# Fitting a small binder to a glyoxalase-like protein

How does a small protein hold on to a surface where greasy side chains, charged groups and exposed backbone lie side by side? Covering nonpolar groups is generally favorable, but a polar group taken out of water needs a new partner. That is the problem posed by our target, a glyoxalase-like domain-containing protein from Amycolatopsis sp. CA-230715, at a site built from helix, strands and loops.

Here is the target: MMTPNLTIDCADPVRLAEFWREALDYQAGDTPESIVDPEGCGLRLRFQQVPEPKTVKNRMHLDLTDVGGGPGVPLAERTRRVIAKAERLVAAGATVLQVLDPPGMDFYSVVLRDPEGNEFCVK

And here is the starting minibinder, 63 residues long: DNYEYEKLYLLQDPDDPNQYTLAVFFRKPDGKLSLRAYEMSKDDGDKKIAELLKKGAILKKVN

In silico complex, binder last:
């Protein structure tokens, strides 16, 4: 079985690793530029400094898909959990791009950017 | 209307230093928590914050 790592190119690897450690409830890896799932189930992430700035929207992004607790949790409680997580991430350096709350759908999601402008969802 | 405004964040766009997002955390009249995000200039954000502070909101962060 192949166990891939995810490398994210960025301007400030230590800062971005700290943000994503908070966002994912991960812990520090071998270096300050890497983070790992303490449960051993998630991808290892490492952040790599590159000289090129981000100039276009990300073509791949991380989604935090278990924040609401899944369809067995009532939508109102899933929404409360997603909003609470979004505020936690904003306090840690994220920005909010969009709230997705389509009427009549059993769905709530917030689109955010991390401190370097990488787009991701909380749902 | 009867919204209970709780928390405000004014957040600079990481890609455009002249653009901001005002994130407004509030409670609707039916008691449900809600979040809205508004894109605006710094000046417009400051005006909206002043308005919402009068309605009981708490400014948490300006980045």
């Amino acid at each position: 079985m192949m166990t891939p790592n995810l490398t994210i190119d960025c301007a400030d690897p230590v800062r971005l690793a700290e943000f994503w450690r908070e966002a994912l409830d991960y812990q520090a890896g071998d270096t300050p530029e890497s983070i790992v799932d303490p449960e051993g189930c998630g991808l290892r992430l490492r952040f790599q400094q590159v000289p090129e700035p981000k100039t276009v929207k990300n073509r791949m992004h991380l989604d935090l898909t278990d924040v609401g607790g899944g369809p067995g949790v009532p939508l109102a409680e899933r929404t409360r959990r997603v909003i609470a997580k979004a505020e936690r991430l904003v306090a840690a350096g994220a920005t909010v791009l969009q709230v997705l709350d389509p009427p009549g759908m059993d769905f709530y999601s917030v689109v955010l950017r991390d401190p370097e402008g990488n787009e991701f969802c909380v749902k | 209307d009867n919204y209970e405004y709780e928390k405000l964040y004014l957040l600079q766009d990481p890609d455009d230093p002249n653009q901001y997002t005002l994130a407004v955390f509030f409670r609707k009249p039916d008691g449900k928590l809600s979040l809205r995000a508004y894109e605006m200039s710094k000046d417009d954000g400051d005006k909206k914050i002043a308005e919402l502070l009068k309605k009981g909101a708490i400014l948490k962060k300006v980045n």

All the structures and binding effects we discuss are model predictions, and none is an experimental finding.

At the start, the binder's three strands lie across the target's helix around I83 and E87 and its strand around V96, while a binder loop reaches toward target R113. Substitutions are always in the binder, and we compare each candidate with the best design so far, which we call the template.

## 1. Positions 7 and 61

We begin with K to Q at position 7 and K to L at position 61. K7, on the first strand, forms a salt bridge with target E87, and K61, in a loop, hydrogen-bonds to the backbone of target A91.

Carrying these substitutions, the modelled complex appears far less stable than the template. No reliable pose emerges. Losing the lysines' polar contacts may be responsible, but we cannot separate the two.

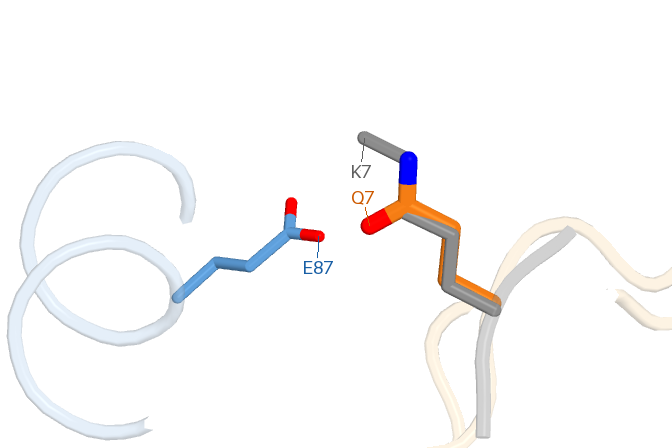
K to Q at position 7, laid onto the earlier pose beside target E87, with the old side chain gray, the new one orange and the target blue. In every panel, a dashed line is a polar contact in that particular model; the text follows the consensus of the predictions, so the two can differ.

## 2. Positions 14 and 35

Next come P to A at position 14 and L to M at position 35. The loop proline rests against target E116 and G117. L35, on the third strand, nestles among target I83, V96, V99 and V110.

The predicted consequence for complex formation is a large loss. The binder cannot be placed with confidence. Perhaps the loop loosens, or flexible methionine fills the hydrophobic patch less well than branched leucine.

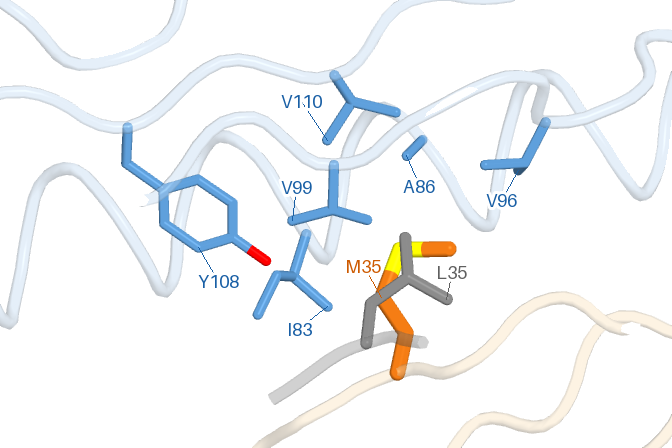
L to M at position 35, among target I83, V96, V99 and V110.

## 3. Positions 35 and 61

Now take L to S at position 35, in that same patch, with K to A at position 61, the partner of target A91.

There is reason to expect much weaker binding. Again we have no trustworthy pose. Small, polar serine would plausibly leave the patch uncovered, though the missing lysine may contribute.

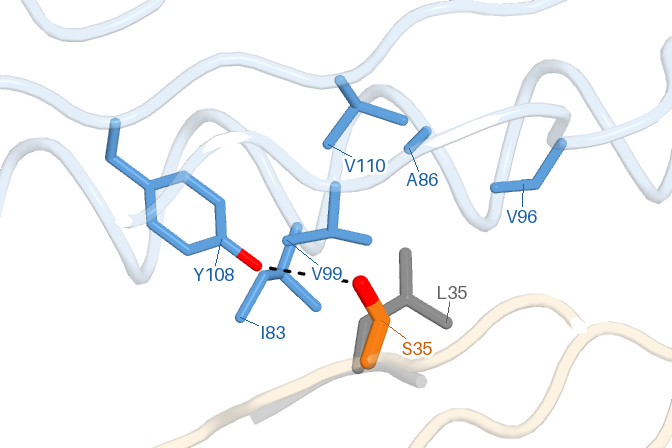
L to S at position 35, among target I83, V96, V99 and V110.

## 4. Positions 7 and 9

This candidate has K to H at position 7 and Y to V at position 9. Both old residues make polar contacts from the first strand to target E87, and Y9 also lies against target V90 and A91.

In sum, the prediction is a roughly neutral change, and the template stays. But the binder sits differently: H7 grazes target V99, and V9 meets target I83. So we cannot conclude that the original pose can spare its tyrosine.

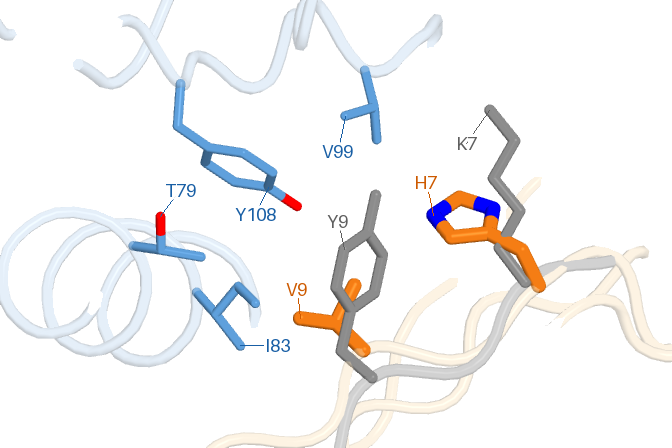
Y to V at position 9 and K to H at position 7, with the old binder laid onto the new pose near target I83 and V99.

## 5. Positions 9 and 11

Staying on that strand, consider Y to A at position 9 and L to H at position 11. Y9 hydrogen-bonds to target E87, and L11 touches target V90 and T95.

According to the prediction, the pair makes the binder worse at holding the target. The pose is uncertain, so we can only suspect that removing the ring and adding a polar histidine leaves V90 poorly covered.

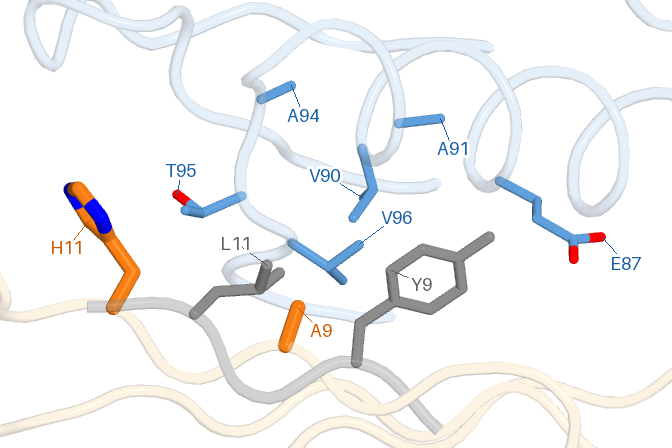
L to H at position 11 and Y to A at position 9, near target E87, V90 and T95.

## 6. Position 11

What about L to K at position 11 alone? Here a charged side chain replaces the leucine against target V90 and T95.

With this lysine, the computed complex appears more stable, and the candidate becomes our template. K11 keeps contact with T95 and hydrogen-bonds to the backbone of target G93. Lysine probably suits this spot because it offers a nonpolar stem with a polar tip. Elsewhere, binder A23 and V62 gain contacts, while binder D13 loses its salt bridge to target R113 and P14 leaves target G117.

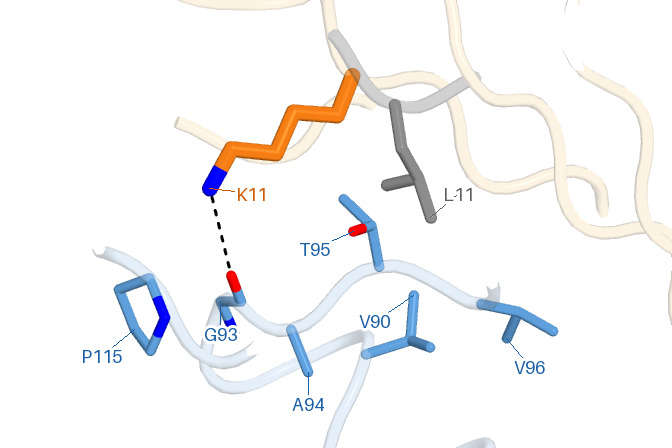
L to K at position 11, near target V90, G93 and T95.

## 7. Positions 32 and 35

On the third strand, we have K to L at position 32 and L to M at position 35. K32 has no lasting target contact, whereas L35 occupies the hydrophobic patch.

The computed effect on complex formation is a large loss. L32 finds no partner. M35 retains target I83, V96 and V99 but misses V110, and the new contacts of binder A23 and V62 disappear. Methionine is the likelier culprit, although it is not tested alone.

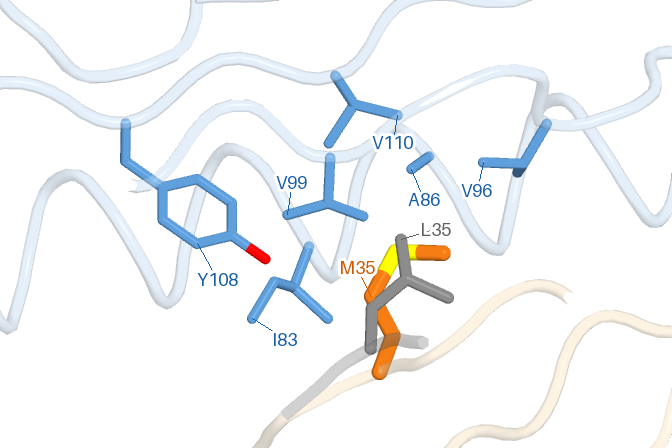
L to M at position 35, with target I83, V96, V99 and V110.

## 8. Position 39

Further along that strand comes E to P at position 39. The glutamate only brushes target L97 and R113.

We can expect this substitution to make binding far weaker. P39 has no steady contact, and binder V62 leaves target G93, though other contacts appear, including the D13 salt bridge. The contacts do not explain so large a loss. Proline lacks a backbone NH and may disturb the strand itself.

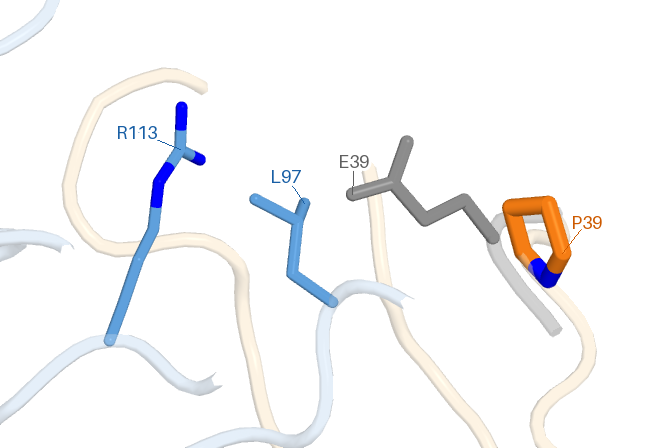
E to P at position 39, near target L97 and R113.

## 9. Positions 21 and 34

Here we have T to N at position 21 and S to G at position 34. T21, on the second strand, leans on target T95, while S34, on the third, skims target I83.

The predicted verdict is an improvement, and both substitutions enter the template. N21 still meets T95 and adds a hydrogen bond to the backbone of target V96. G34 remains marginal, while binder F25 and L33 pick up target A86 and R80, respectively. The amide's new bond is an attractive explanation, but glycine may also help the strand settle.

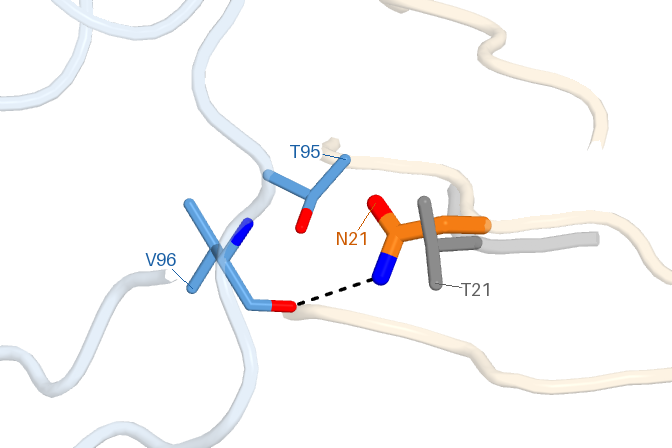
T to N at position 21, beside target T95 and V96.

## 10. Positions 15 and 33

Next are D to L at position 15 and L to Q at position 33. Loop residue D15, initially paired with target R113, now has no steady partner. L33, on the third strand, lies against target R80 and I83.

The prediction says this binder holds the target better, so we carry both substitutions forward. L15 settles against target K54 and G117, and neighboring P14 engages target E116 and G117. Q33 hardly reaches its predecessor's partners, and binder K11 trades its hydrogen bond for simple contact with G93. The gain plausibly comes from a better-seated loop.

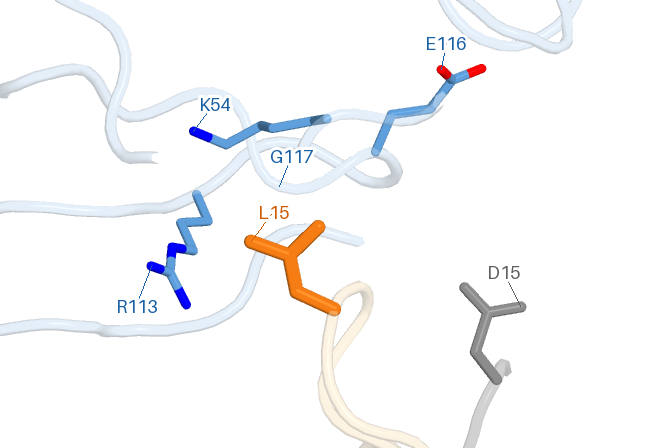
D to L at position 15, with the old binder laid onto the new pose near target K54, R113, E116 and G117.

## 11. Positions 33 and 49

This candidate combines Q to L at position 33 with I to V at position 49. Q33 grazes target R80 and I83, and I49, in the binder's helix, makes no steady contact.

Carrying both, the predicted complex appears about as stable as the template, which we keep. L33 regains its closer contacts, while binder N63 loses a backbone hydrogen bond with target A91. This suggests that position 15 matters more than 33 in the previous gain.

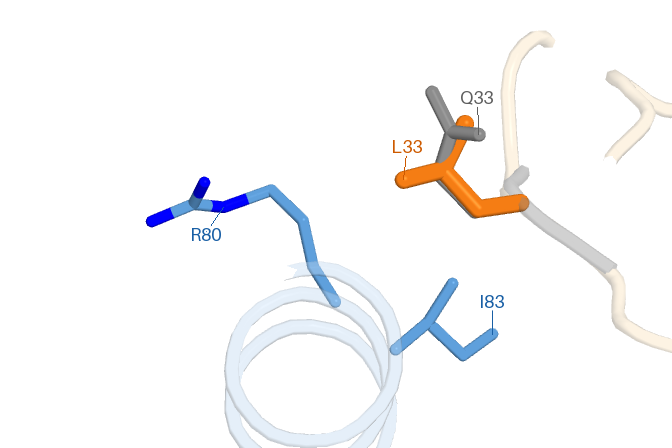
Q to L at position 33, beside target R80 and I83.

## 12. Position 32

Now consider K to V at position 32, where the lysine only just reaches target A76.

For complex formation, the model finds essentially no difference, and the template stands. V32 has no lasting contact, and the N63 bond is again lost. This position seems tolerant, which strengthens our suspicion of methionine in candidate 7.

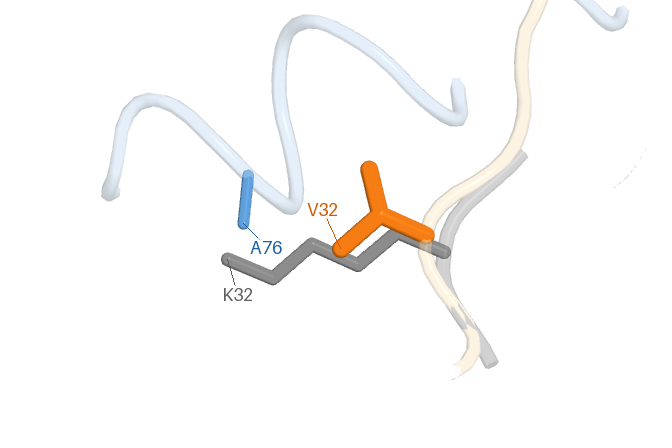
K to V at position 32, near target A76.

## 13. Positions 25 and 62

We turn to F to L at position 25 and V to L at position 62. F25, on the second strand, covers target I83 and E87. Loop residue V62 lightly touches target V90, A91 and G93.

There are grounds to expect much weaker binding. L25 keeps the ring's partners and L62 presses against V90 and A91, but binder Y9 and N63 lose contacts with A91. Leucine may be a poor replacement for the broad ring, or L62 may crowd its neighbors.

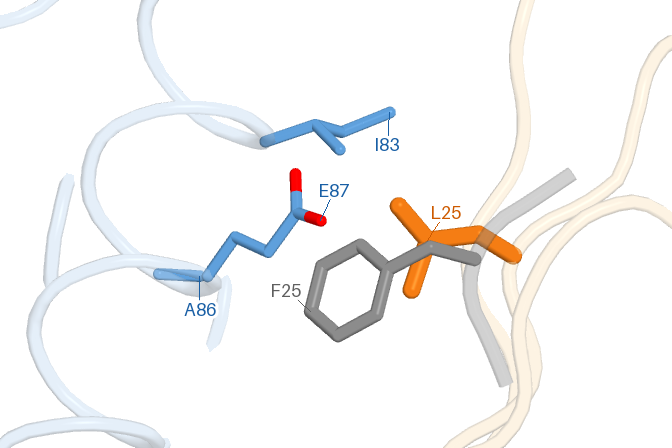
F to L at position 25, against target I83, A86 and E87.

## 14. Positions 7 and 21

Take K to Y at position 7 with N to L at position 21. These replace the salt bridge partner of target E87 and the amide bonded to target V96.

Overall, we get a large predicted setback. Y7 scarcely meets E87, and L21 touches target T95 but cannot make the side-chain hydrogen bond. Binder P14 also loses its contacts. A likely cost is that polar target groups are left without partners.

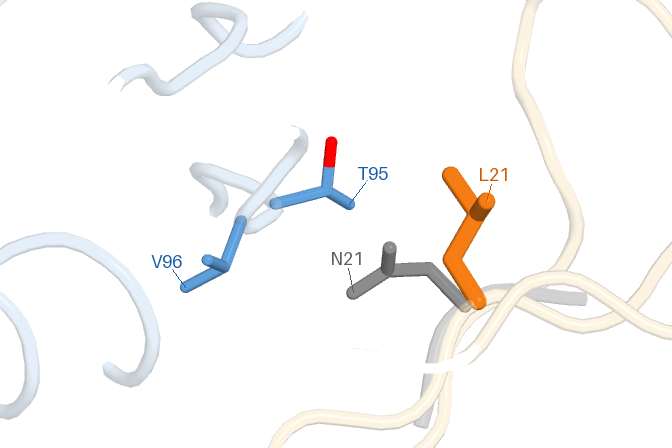
N to L at position 21, beside target T95 and V96.

## 15. Positions 7 and 11

On the first strand come K to S at position 7 and K to V at position 11. K7 pairs with target E87, and K11 lies along target G93 and T95.

By the prediction, this binder is better at holding the target, and it becomes the template. S7 hydrogen-bonds to E87, V11 keeps T95, and binder F25 and Q33 gain contact with target A86 and I83, respectively. So the salt bridge appears dispensable here. Shorter side chains may let the sheet sit closer, and valine favors strands, but neither substitution can take sole credit.

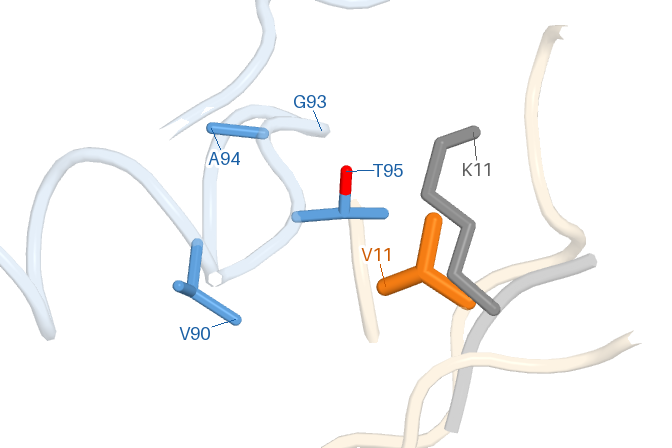
K to V at position 11, near target V90, G93 and T95.

## 16. Positions 23 and 33

Here are A to Y at position 23 and Q to E at position 33. A23, on the second strand, sits just within reach of target V90 and V96, and Q33 rests on target I83.

With these substitutions, the modelled complex appears far less stable. Y23 contacts target V90, T95 and V96 and bonds to the V96 backbone, while E33 shifts to target R80. Yet binder P14, L15 and N21 lose target E116, K54 and T95, respectively. The bulky ring may make its contacts by displacing others, although the glutamate could share the blame.

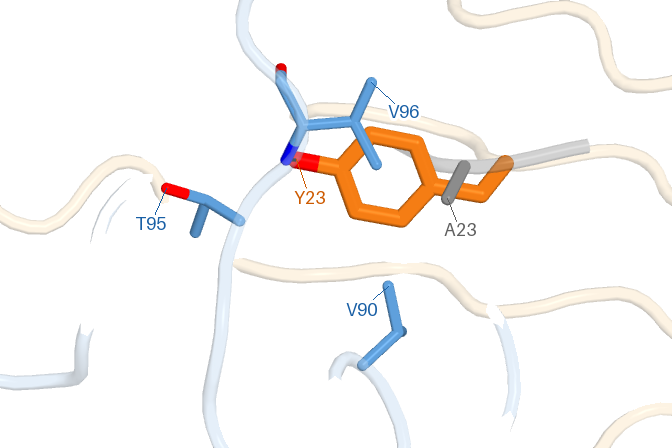
A to Y at position 23, against target V90, T95 and V96.

## 17. Positions 23 and 28

Now we have A to Q at position 23, again facing target V90 and V96, and K to Y at position 28, a second-strand site without steady target contact.

The predicted result for complex formation is a loss. Q23 presses on both valines, and Y28 finds no partner. The D13 salt bridge returns, but binder N21 loses its hydrogen bond to V96. Once more, a larger residue at 23 seems to interfere with its neighbor.

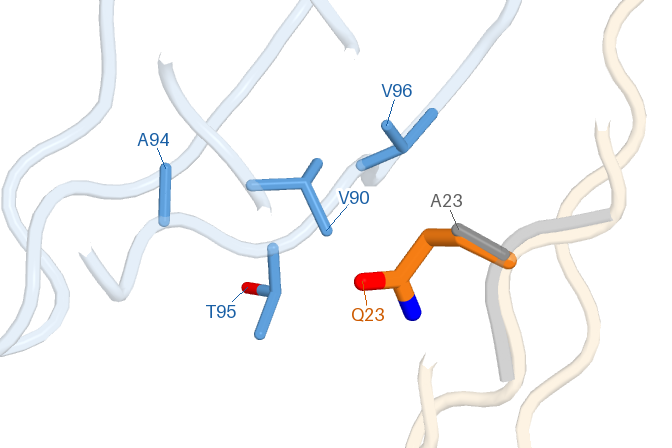
A to Q at position 23, near target V90, T95 and V96.

## 18. Positions 21 and 25

Consider N to L at position 21 with F to K at position 25. N21 engages target T95 and the V96 backbone, while F25 spans target I83, A86 and E87.

We have reason to expect far weaker binding, and no dependable pose emerges. Removing a hydrogen bond and putting a charge over a largely nonpolar surface could both be costly, even with E87 nearby.

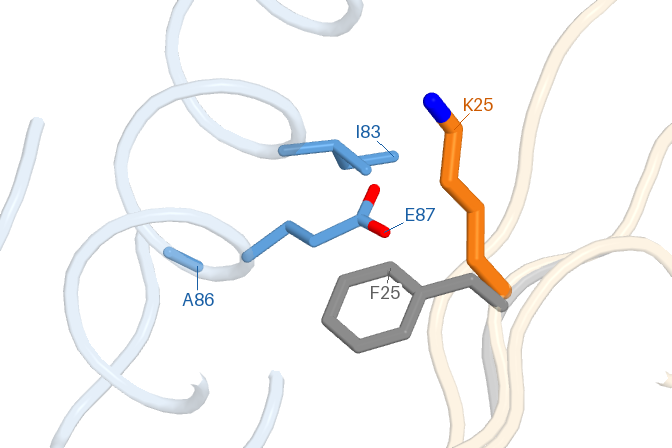
F to K at position 25, laid onto the earlier pose beside target I83, A86 and E87.

## What this target wants from a binder

The best design is candidate 15, which has a confidently modelled interface and is predicted to bind far better than the start. It differs by S7, V11, L15, N21, Q33 and G34.

Its sequence is: DNYEYESLYLVQDPLDPNQYNLAVFFRKPDGKQGLRAYEMSKDDGDKKIAELLKKGAILKKVN

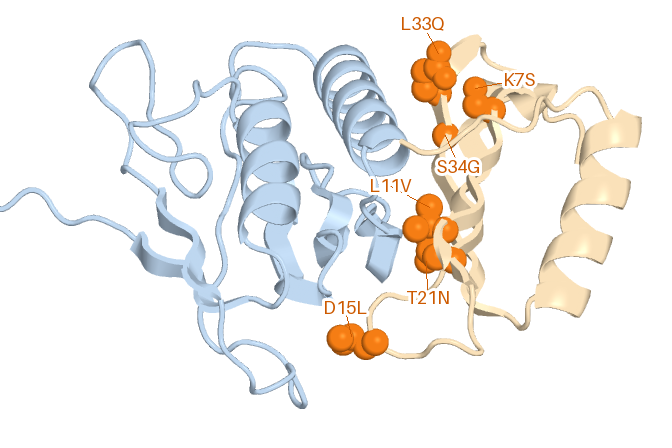
The whole final complex, with the target pale blue, the binder pale orange and the side chains that differ from the start as orange spheres.

The predictions favor a hydrophobic center: leucine at binder position 35 among target I83, V96, V99 and V110, supported by A37, with aromatic F25 and Y9 over the target helix. Around it, they favor neutral hydrogen-bonding groups, with S7 and Y9 meeting target E87 and N21 meeting the backbone of target V96. Toward the edge, they favor compact V11 against target T95, and nonpolar P14 and L15 against the target loops at K54, E116 and G117. Binder positions 32 and 33 allow some variation, and a salt bridge to target R113 seems unnecessary.

Most substitutions come in pairs, so the individual preferences remain inferences. With that caution, the predictions argue against methionine or serine at 35, losing the ring at 25, leucine at 21 and proline at 39. They also favor keeping position 23 small, since the contacts a larger side chain gains there appear to come at its neighbors' expense.